The binder, a nanobody, covered part of a β-sheet and the neighbouring loops on a DUF3168 domain-containing protein from Actinomycetes. This surface combined exposed charged, polar and hydrophobic strand residues with an acidic, proline-containing loop. All structures and binding outcomes here came from computational prediction, not measurement.

Target sequence: MSTAAVPLLTAIFARLSGSAALQARGVRVYDEVPETAVTPYVTLGDPSELPSDQHDAQGLDVDLDLHVWSRYRGYKEAAEIVALLHAELDRKPLPVDGFTNVSIAAGGARYMRDPDPELRHGVAPFRVWLTVDSTP

Starting nanobody: QVQLVESGGGLVQAGGSLRLSCAASGFTVSRRNMAWYRQAPGKEREWVAAIKKGGGSTKYADSVKGRFTISRDNAKNTVYLQMNSLKPEDTAVYYCYVVLRNEYWGQGTQVTVSA

Co-folded model of the target and the binder:
Amino acid sequence: MSTAAVPLLTAIFARLSGSAALQARGVRVYDEVPETAVTPYVTLGDPSELPSDQHDAQGLDVDLDLHVWSRYRGYKEAAEIVALLHAELDRKPLPVDGFTNVSIAAGGARYMRDPDPELRHGVAPFRVWLTVDSTP
Amino acid sequence: QVQLVESGGGLVQAGGSLRLSCAASGFTVSRRNMAWYRQAPGKEREWVAAIKKGGGSTKYADSVKGRFTISRDNAKNTVYLQMNSLKPEDTAVYYCYVVLRNEYWGQGTQVTVSA
């Protein structure tokens, strides 16, 4: 059961696609990556949602990874882009349709080489808490 | 659950051939870049070959180029490494590798090439 996935991903996509800092670096944000995509780029991972028990409110606790893809030799470019993702999202207001009390926090970063040896991969986990808007 | 299971290793004389298999479960091999690595005793794990998602273009380490071929069978969700003209320096444990949310390695299959 998940009613948050679509509106949450929509909100994050909009925030990142409108980011002047990401645009200045030529970073594209994709839901579905075209075969012609040019690095660096960011993709949205699949959210994982769990109920967050509240006596008088329905909450959701969502884990979501953002992924950075880079062909810079080393991890500098990926790490710099992760820092921009943190700046855009970590503890920032994020309106999400159908939800209130939305909170988002960055959970660090991981970096690894892809099976393609020229490709570097950064993972920026985020944790999101939302309250279901019960107002008609 | 993501799993990678390698097979097809063994003892072979120099000049011989082997085909390694990597059976994958928990994801679709054609939708991810996949690679083979190898590790000889006392050495660091080294990249051998990769096959890209989608169209399946391939890349090879210089030391195996022209001798090894990476391929996949999407119906069997399996990646292969055909190893021809084997040399003693190809002796190693061979690992299949994919990155999804995390790095995933197989258990490895031993290849031993005798002079």

Numbering runs sequentially along each chain, without an antibody scheme. At the start, binder Asn33, Ala35, Trp47, Tyr97 and Val99 surrounded the target's Pro115, while binder Lys59 formed salt bridges with target Asp116 and Glu118. Each design was made from the incumbent, the best design up to that point.

## Design 1: CDR1 and CDR2

The Asn33→Pro, Ala50→Gly variant, set against the starting incumbent, was predicted to be a far weaker binder and was discarded. Asn33 had hydrogen-bonded to target Asp114 and rested against Pro115, which binder Ala50 only grazed. The variant could not be placed reliably. Proline cannot donate that bond and glycine adds flexibility, so either may have contributed.

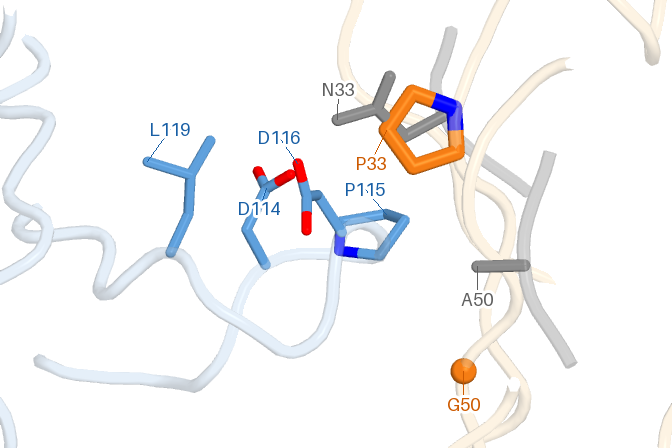
Asn33→Pro and Ala50→Gly near target Asp114, Pro115 and Asp116, with old side chains gray, new ones orange and target residues blue. Only one of the repeated predictions is pictured each time, with dashes for its possible hydrogen bonds; a bond that most other predictions lack is treated as absent in the text.

## Design 2: Two serines

Versus the incumbent, Asn33→Ser with Lys53→Ser was predicted to bind far worse. No trustworthy pose emerged. Lys53, in CDR2, had made no lasting target contact, so suspicion fell on position 33, where serine may have been too short to reach target Asp114.

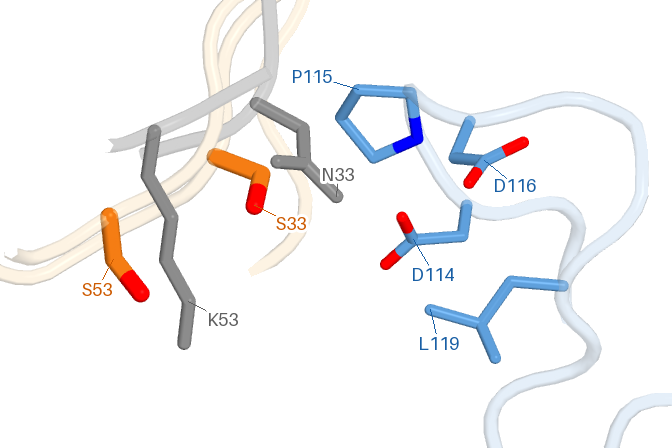
Asn33→Ser and Lys53→Ser, with target Asp114, Pro115 and Asp116.

## Design 3: CDR1 and CDR3

With Asn33→Ser and Leu100→Asp, predicted affinity dropped sharply, and the starting design stayed. The binding mode was again uncertain. Besides shortening the partner of target Asp114, this pair put a charge in CDR3 where leucine had brushed target His67 and His121. The two effects could not be separated.

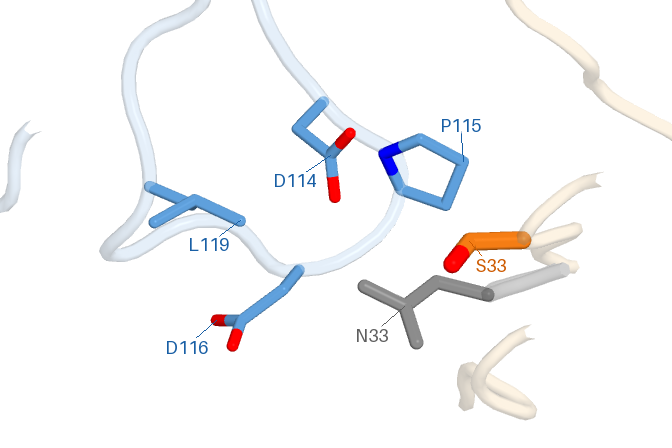
Asn33→Ser beside target Asp114, Pro115 and Asp116.

## Design 4: Neighbours in CDR3

The Arg101→Ser, Asn102→Tyr variant was predicted to be a stronger binder than the incumbent and replaced it. Arg101 had formed a salt bridge with target Asp65, but sat close to the similarly charged target Arg110. Serine hydrogen-bonded to Asp65 instead and preserved the backbone hydrogen bond to Arg110. Tyr102 lay against Arg110, which asparagine had scarcely reached. Relief of repulsion and an aromatic ring against arginine were both plausible sources of the gain.

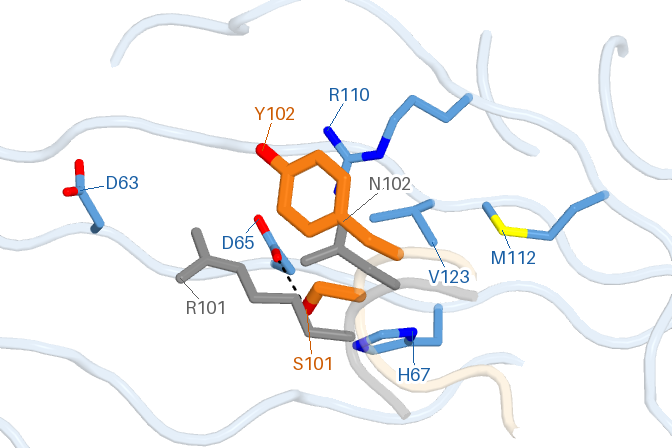
Arg101→Ser and Asn102→Tyr among target Asp65, Arg110 and Met112.

## Design 5: Positions 52 and 97

Versus the new incumbent, Lys52→Ala with Tyr97→Trp was expected to bind far worse, and it yielded no dependable pose. Alanine removed a positive charge near target Arg71, which in principle should have helped. Tyr97, however, had hydrogen-bonded to the backbone of target Arg113 and leaned on Pro115. Tryptophan, bulkier and without a hydroxyl, may not have fitted there.

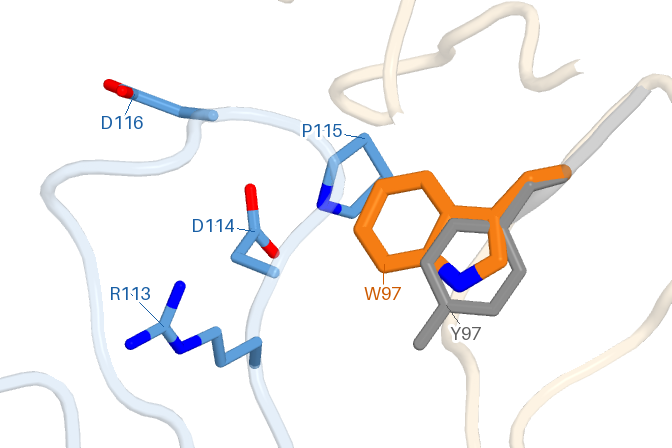
Tyr97→Trp, overlaid on the earlier design's pose, with target Arg113, Asp114 and Pro115.

## Design 6: Moving a tyrosine

Leu100→Tyr with Tyr102→Asn sent predicted affinity steeply down. Tyr100 found a hydrogen bond to target Asp46, replacing leucine's glancing contacts with His67, His121 and Val123. Asn102 only skimmed target Arg110 and Met112. The new bond apparently could not make up for losing the ring against Arg110, for added bulk at 100, or for both.

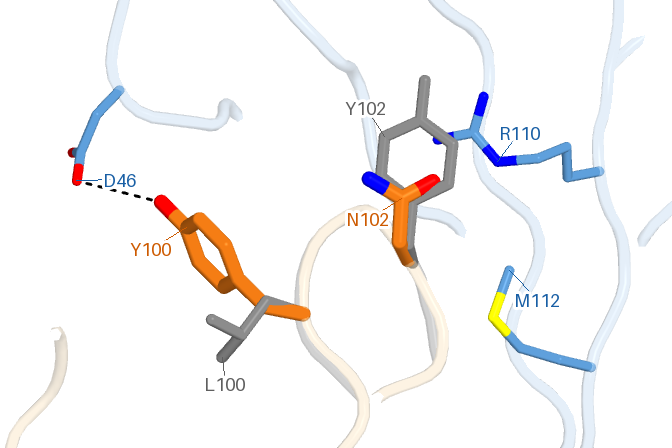
Leu100→Tyr and Tyr102→Asn, with target Asp46, Arg110 and Met112.

## Design 7: The end of CDR3

The Tyr102→Asn, Glu103→Pro variant, set against the incumbent, was predicted to be a weaker binder. Asn102 hydrogen-bonded to target Arg110 in place of tyrosine's packing, while proline lost most of glutamate's contact with target Met112. Both substitutions reduced the cover over these long side chains, a likely reason for the decline.

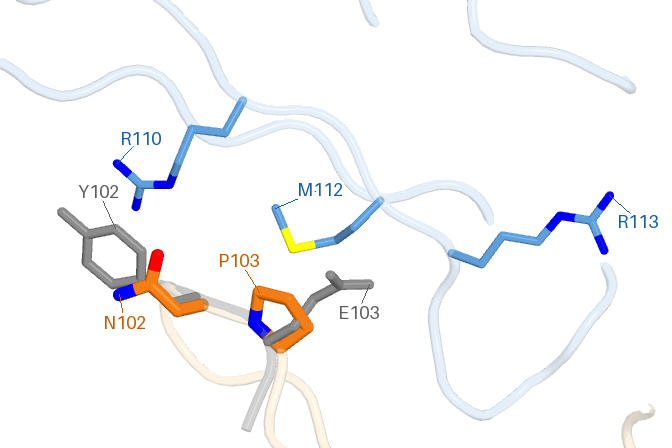
Tyr102→Asn and Glu103→Pro near target Arg110, Met112 and Arg113.

## Design 8: Charges in CDR3

Versus the incumbent, Tyr97→Lys with Ser101→Asp was computed to bind far worse. Its placement was unreliable, so only the old contacts offered guidance. Lysine removed the ring beside target Pro115. Aspartate put a negative charge where serine had hydrogen-bonded to target Asp65, probably causing repulsion.

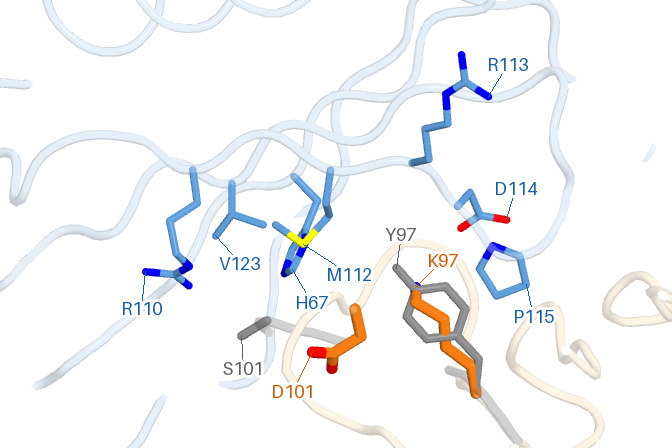
Tyr97→Lys and Ser101→Asp, overlaid on the earlier design's pose, with target Arg110, Arg113 and Pro115.

## Design 9: Two conservative substitutions

With Lys53→Arg and Leu100→Ile, predicted affinity rose, and both were carried forward in a new incumbent. Lys53 had only grazed target Val33 and Tyr41, whereas arginine settled against Val33 and hydrogen-bonded to the backbone of Pro34. Binder Gly55 gained a backbone hydrogen bond to target Glu35, and binder Lys52 no longer sat close to target Arg71. Ile100 remained in faint contact with target His67 and His121. The contacts pointed to better anchoring of CDR2, though neither substitution was tested alone.

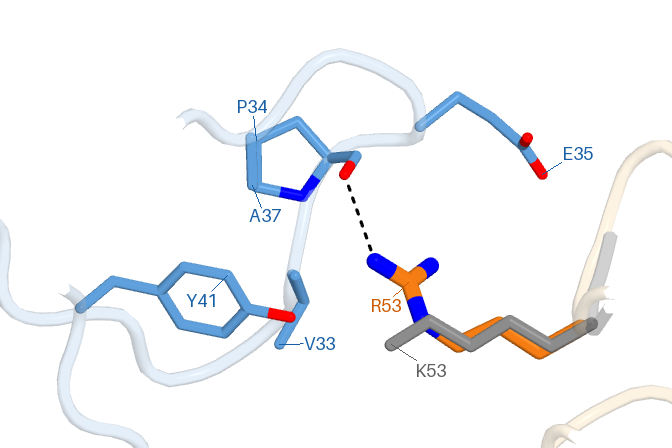
Lys53→Arg beside target Val33, Pro34 and Glu35.

## Design 10: Side-chain size

The Ala35→Met, Ile100→Ala variant was predicted to be a far weaker binder than the incumbent, with no reliable pose. Ala35, in CDR1, had sat directly against target Pro115, where methionine may have lacked room. Ile100 had little contact with the target, but trimming it could have altered the shape of CDR3.

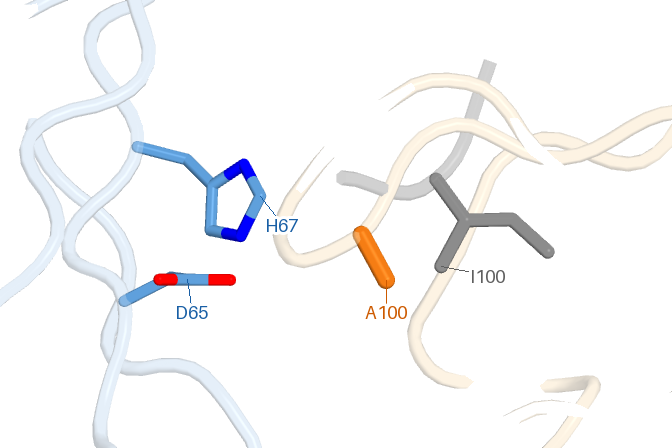
Ile100→Ala, with target Asp65 and His67.

## Design 11: Two basic residues

Versus the incumbent, Asn33→Arg with Tyr97→Lys was predicted to bind worse. Arg33 formed a salt bridge with target Asp114 and lay against both it and Pro115. Lys97 kept the hydrogen bond to the target's Arg113 backbone but lost tyrosine's contact with Pro115. In CDR2, Arg53 came off target Val33 and Gly55 lost its bond to target Glu35. The added salt bridge seemingly did not offset these losses.

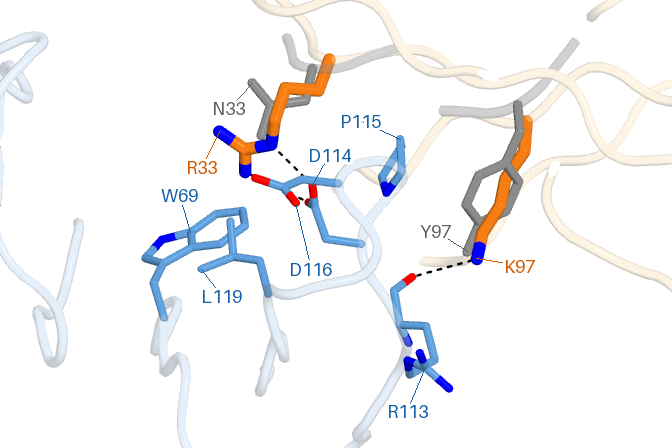
Asn33→Arg and Tyr97→Lys around target Arg113, Asp114 and Pro115.

## Design 12: Positions 33 and 54

Asn33→Asp with Gly54→Ala brought a large fall in predicted affinity. Asp33 still met target Pro115, but the hydrogen bond to Asp114 gave way to two neighbouring negative charges. Ala54 pressed on target Glu35, which glycine had only brushed. Binder Lys52 gained a salt bridge to target Asp116 but was again near Arg71. Repulsion at position 33 was the likeliest explanation, although CDR2 had changed too.

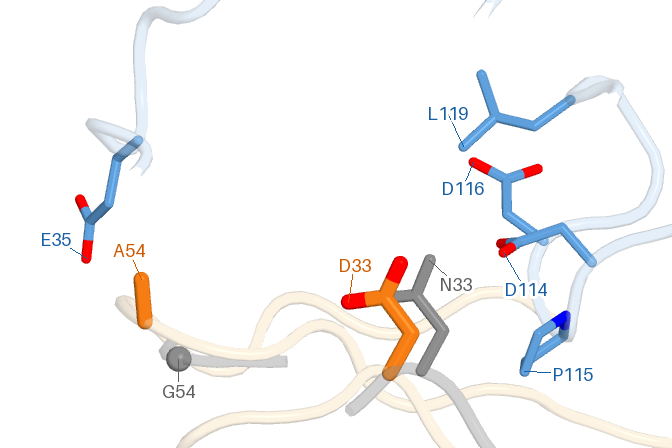
Asn33→Asp and Gly54→Ala, with target Glu35, Asp114 and Pro115.

## Design 13: Positions 52 and 99

The Lys52→His, Val99→Glu variant, set against the incumbent, was modelled as a far weaker binder. His52 exchanged lysine's hydrogen bond to the target's Glu35 backbone for one to Asp116. Val99 had nestled among target Met112, Pro115 and His121. Glutamate hydrogen-bonded to His121, but lost Pro115 and brought its charge close to Asp114.

Binder Tyr102 gained a hydrogen bond to target Arg110, yet binder Arg53, Gly55 and Ser101 lost their holds on target Val33, Glu35 and Asp65, respectively. An acid in this largely hydrophobic spot may have unsettled the wider interface, as may the change at 52.

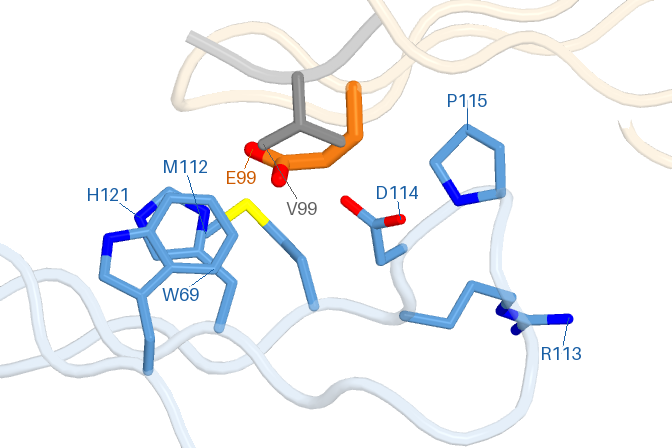
Val99→Glu among target Met112, Asp114, Pro115 and His121.

## Design 14: Positions 100 and 102

Versus the incumbent, Ile100→Asp with Tyr102→Asn was expected to bind far worse. Asp100 made only marginal contact with target His67, His121 and Val123, and Asn102 again lacked tyrosine's packing against target Arg110. Contacts at 100 explained little, though partly shielding a charge from water could have been costly.

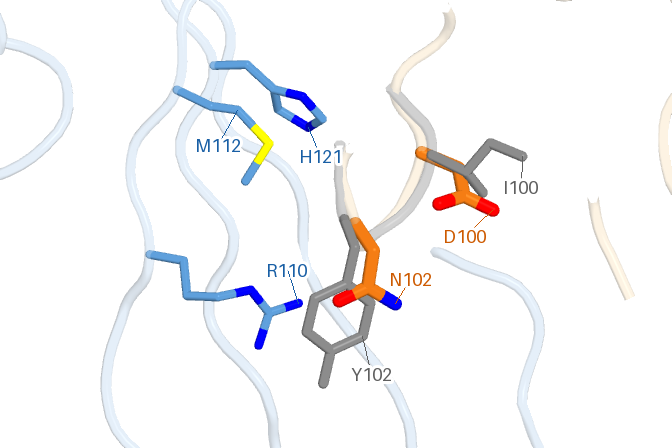
Ile100→Asp and Tyr102→Asn, with target Arg110, Met112 and His121.

## Design 15: The middle of CDR3

With Ile100→Pro and Ser101→Arg, predicted affinity fell heavily and the pose became uncertain. Arginine restored a positive charge near target Arg110, but the starting design had docked with it. Proline was therefore also suspect, since it may have distorted the backbone that positioned residue 101 against target Asp65 and Arg110.

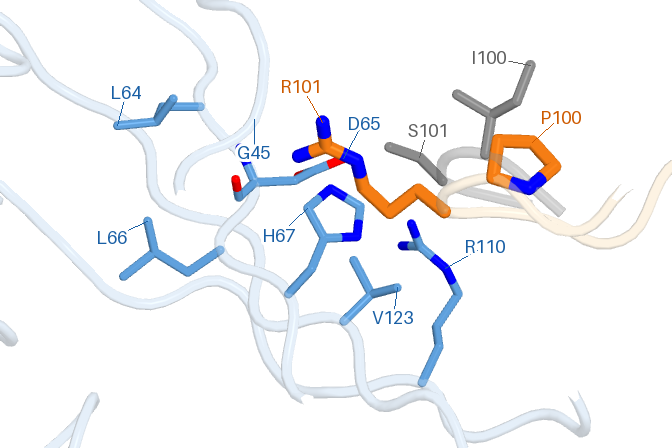
Ile100→Pro and Ser101→Arg, overlaid on the earlier design's pose, with target Asp65, His67 and Arg110.

## What the predictions favored

Design 9 was the best overall, carrying Lys53→Arg, Leu100→Ile, Arg101→Ser and Asn102→Tyr. It was predicted to bind far better than the start, through a confidently modelled interface.

Final nanobody: QVQLVESGGGLVQAGGSLRLSCAASGFTVSRRNMAWYRQAPGKEREWVAAIKRGGGSTKYADSVKGRFTISRDNAKNTVYLQMNSLKPEDTAVYYCYVVISYEYWGQGTQVTVSA

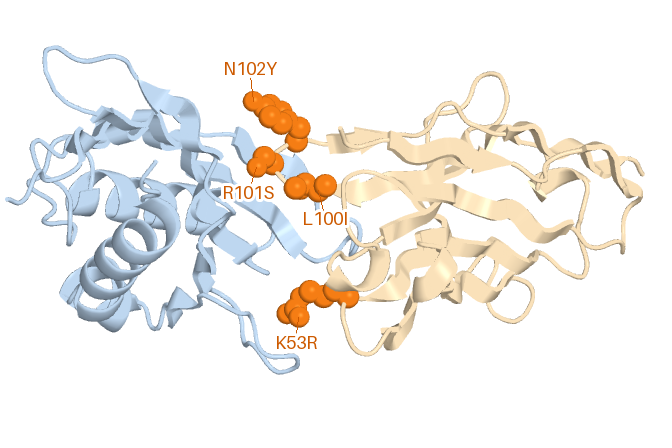
The final complex, with the target pale blue, the binder pale orange and side chains that differ from the start as orange spheres.

Because substitutions came in pairs, preferences at single positions remained inferences. Around target Asp114 and Pro115, the predictions favored keeping the binder's original set: a neutral hydrogen-bond donor in Asn33, a small Ala35, an aromatic hydroxyl in Tyr97 and a compact hydrophobe in Val99. Binder Trp47 and Lys59 also held this target loop, but were never varied.

On the sheet, the predictions favored a small polar residue at binder 101 for target Asp65, tyrosine at 102 against Arg110, and Glu103 over Met112. Binder position 100 did best with a branched aliphatic side chain, despite its sparse contacts. In CDR2, Arg53, alongside Lys52 and Gly55, suited the target's Val33–Glu35 loop.

The predictions argued against acids at binder 33, 99, 100 and 101, extra bulk at 35 and 97, and proline at 33, 100 and 103. They also disfavored gaining a hydrogen bond or salt bridge at the expense of existing packing.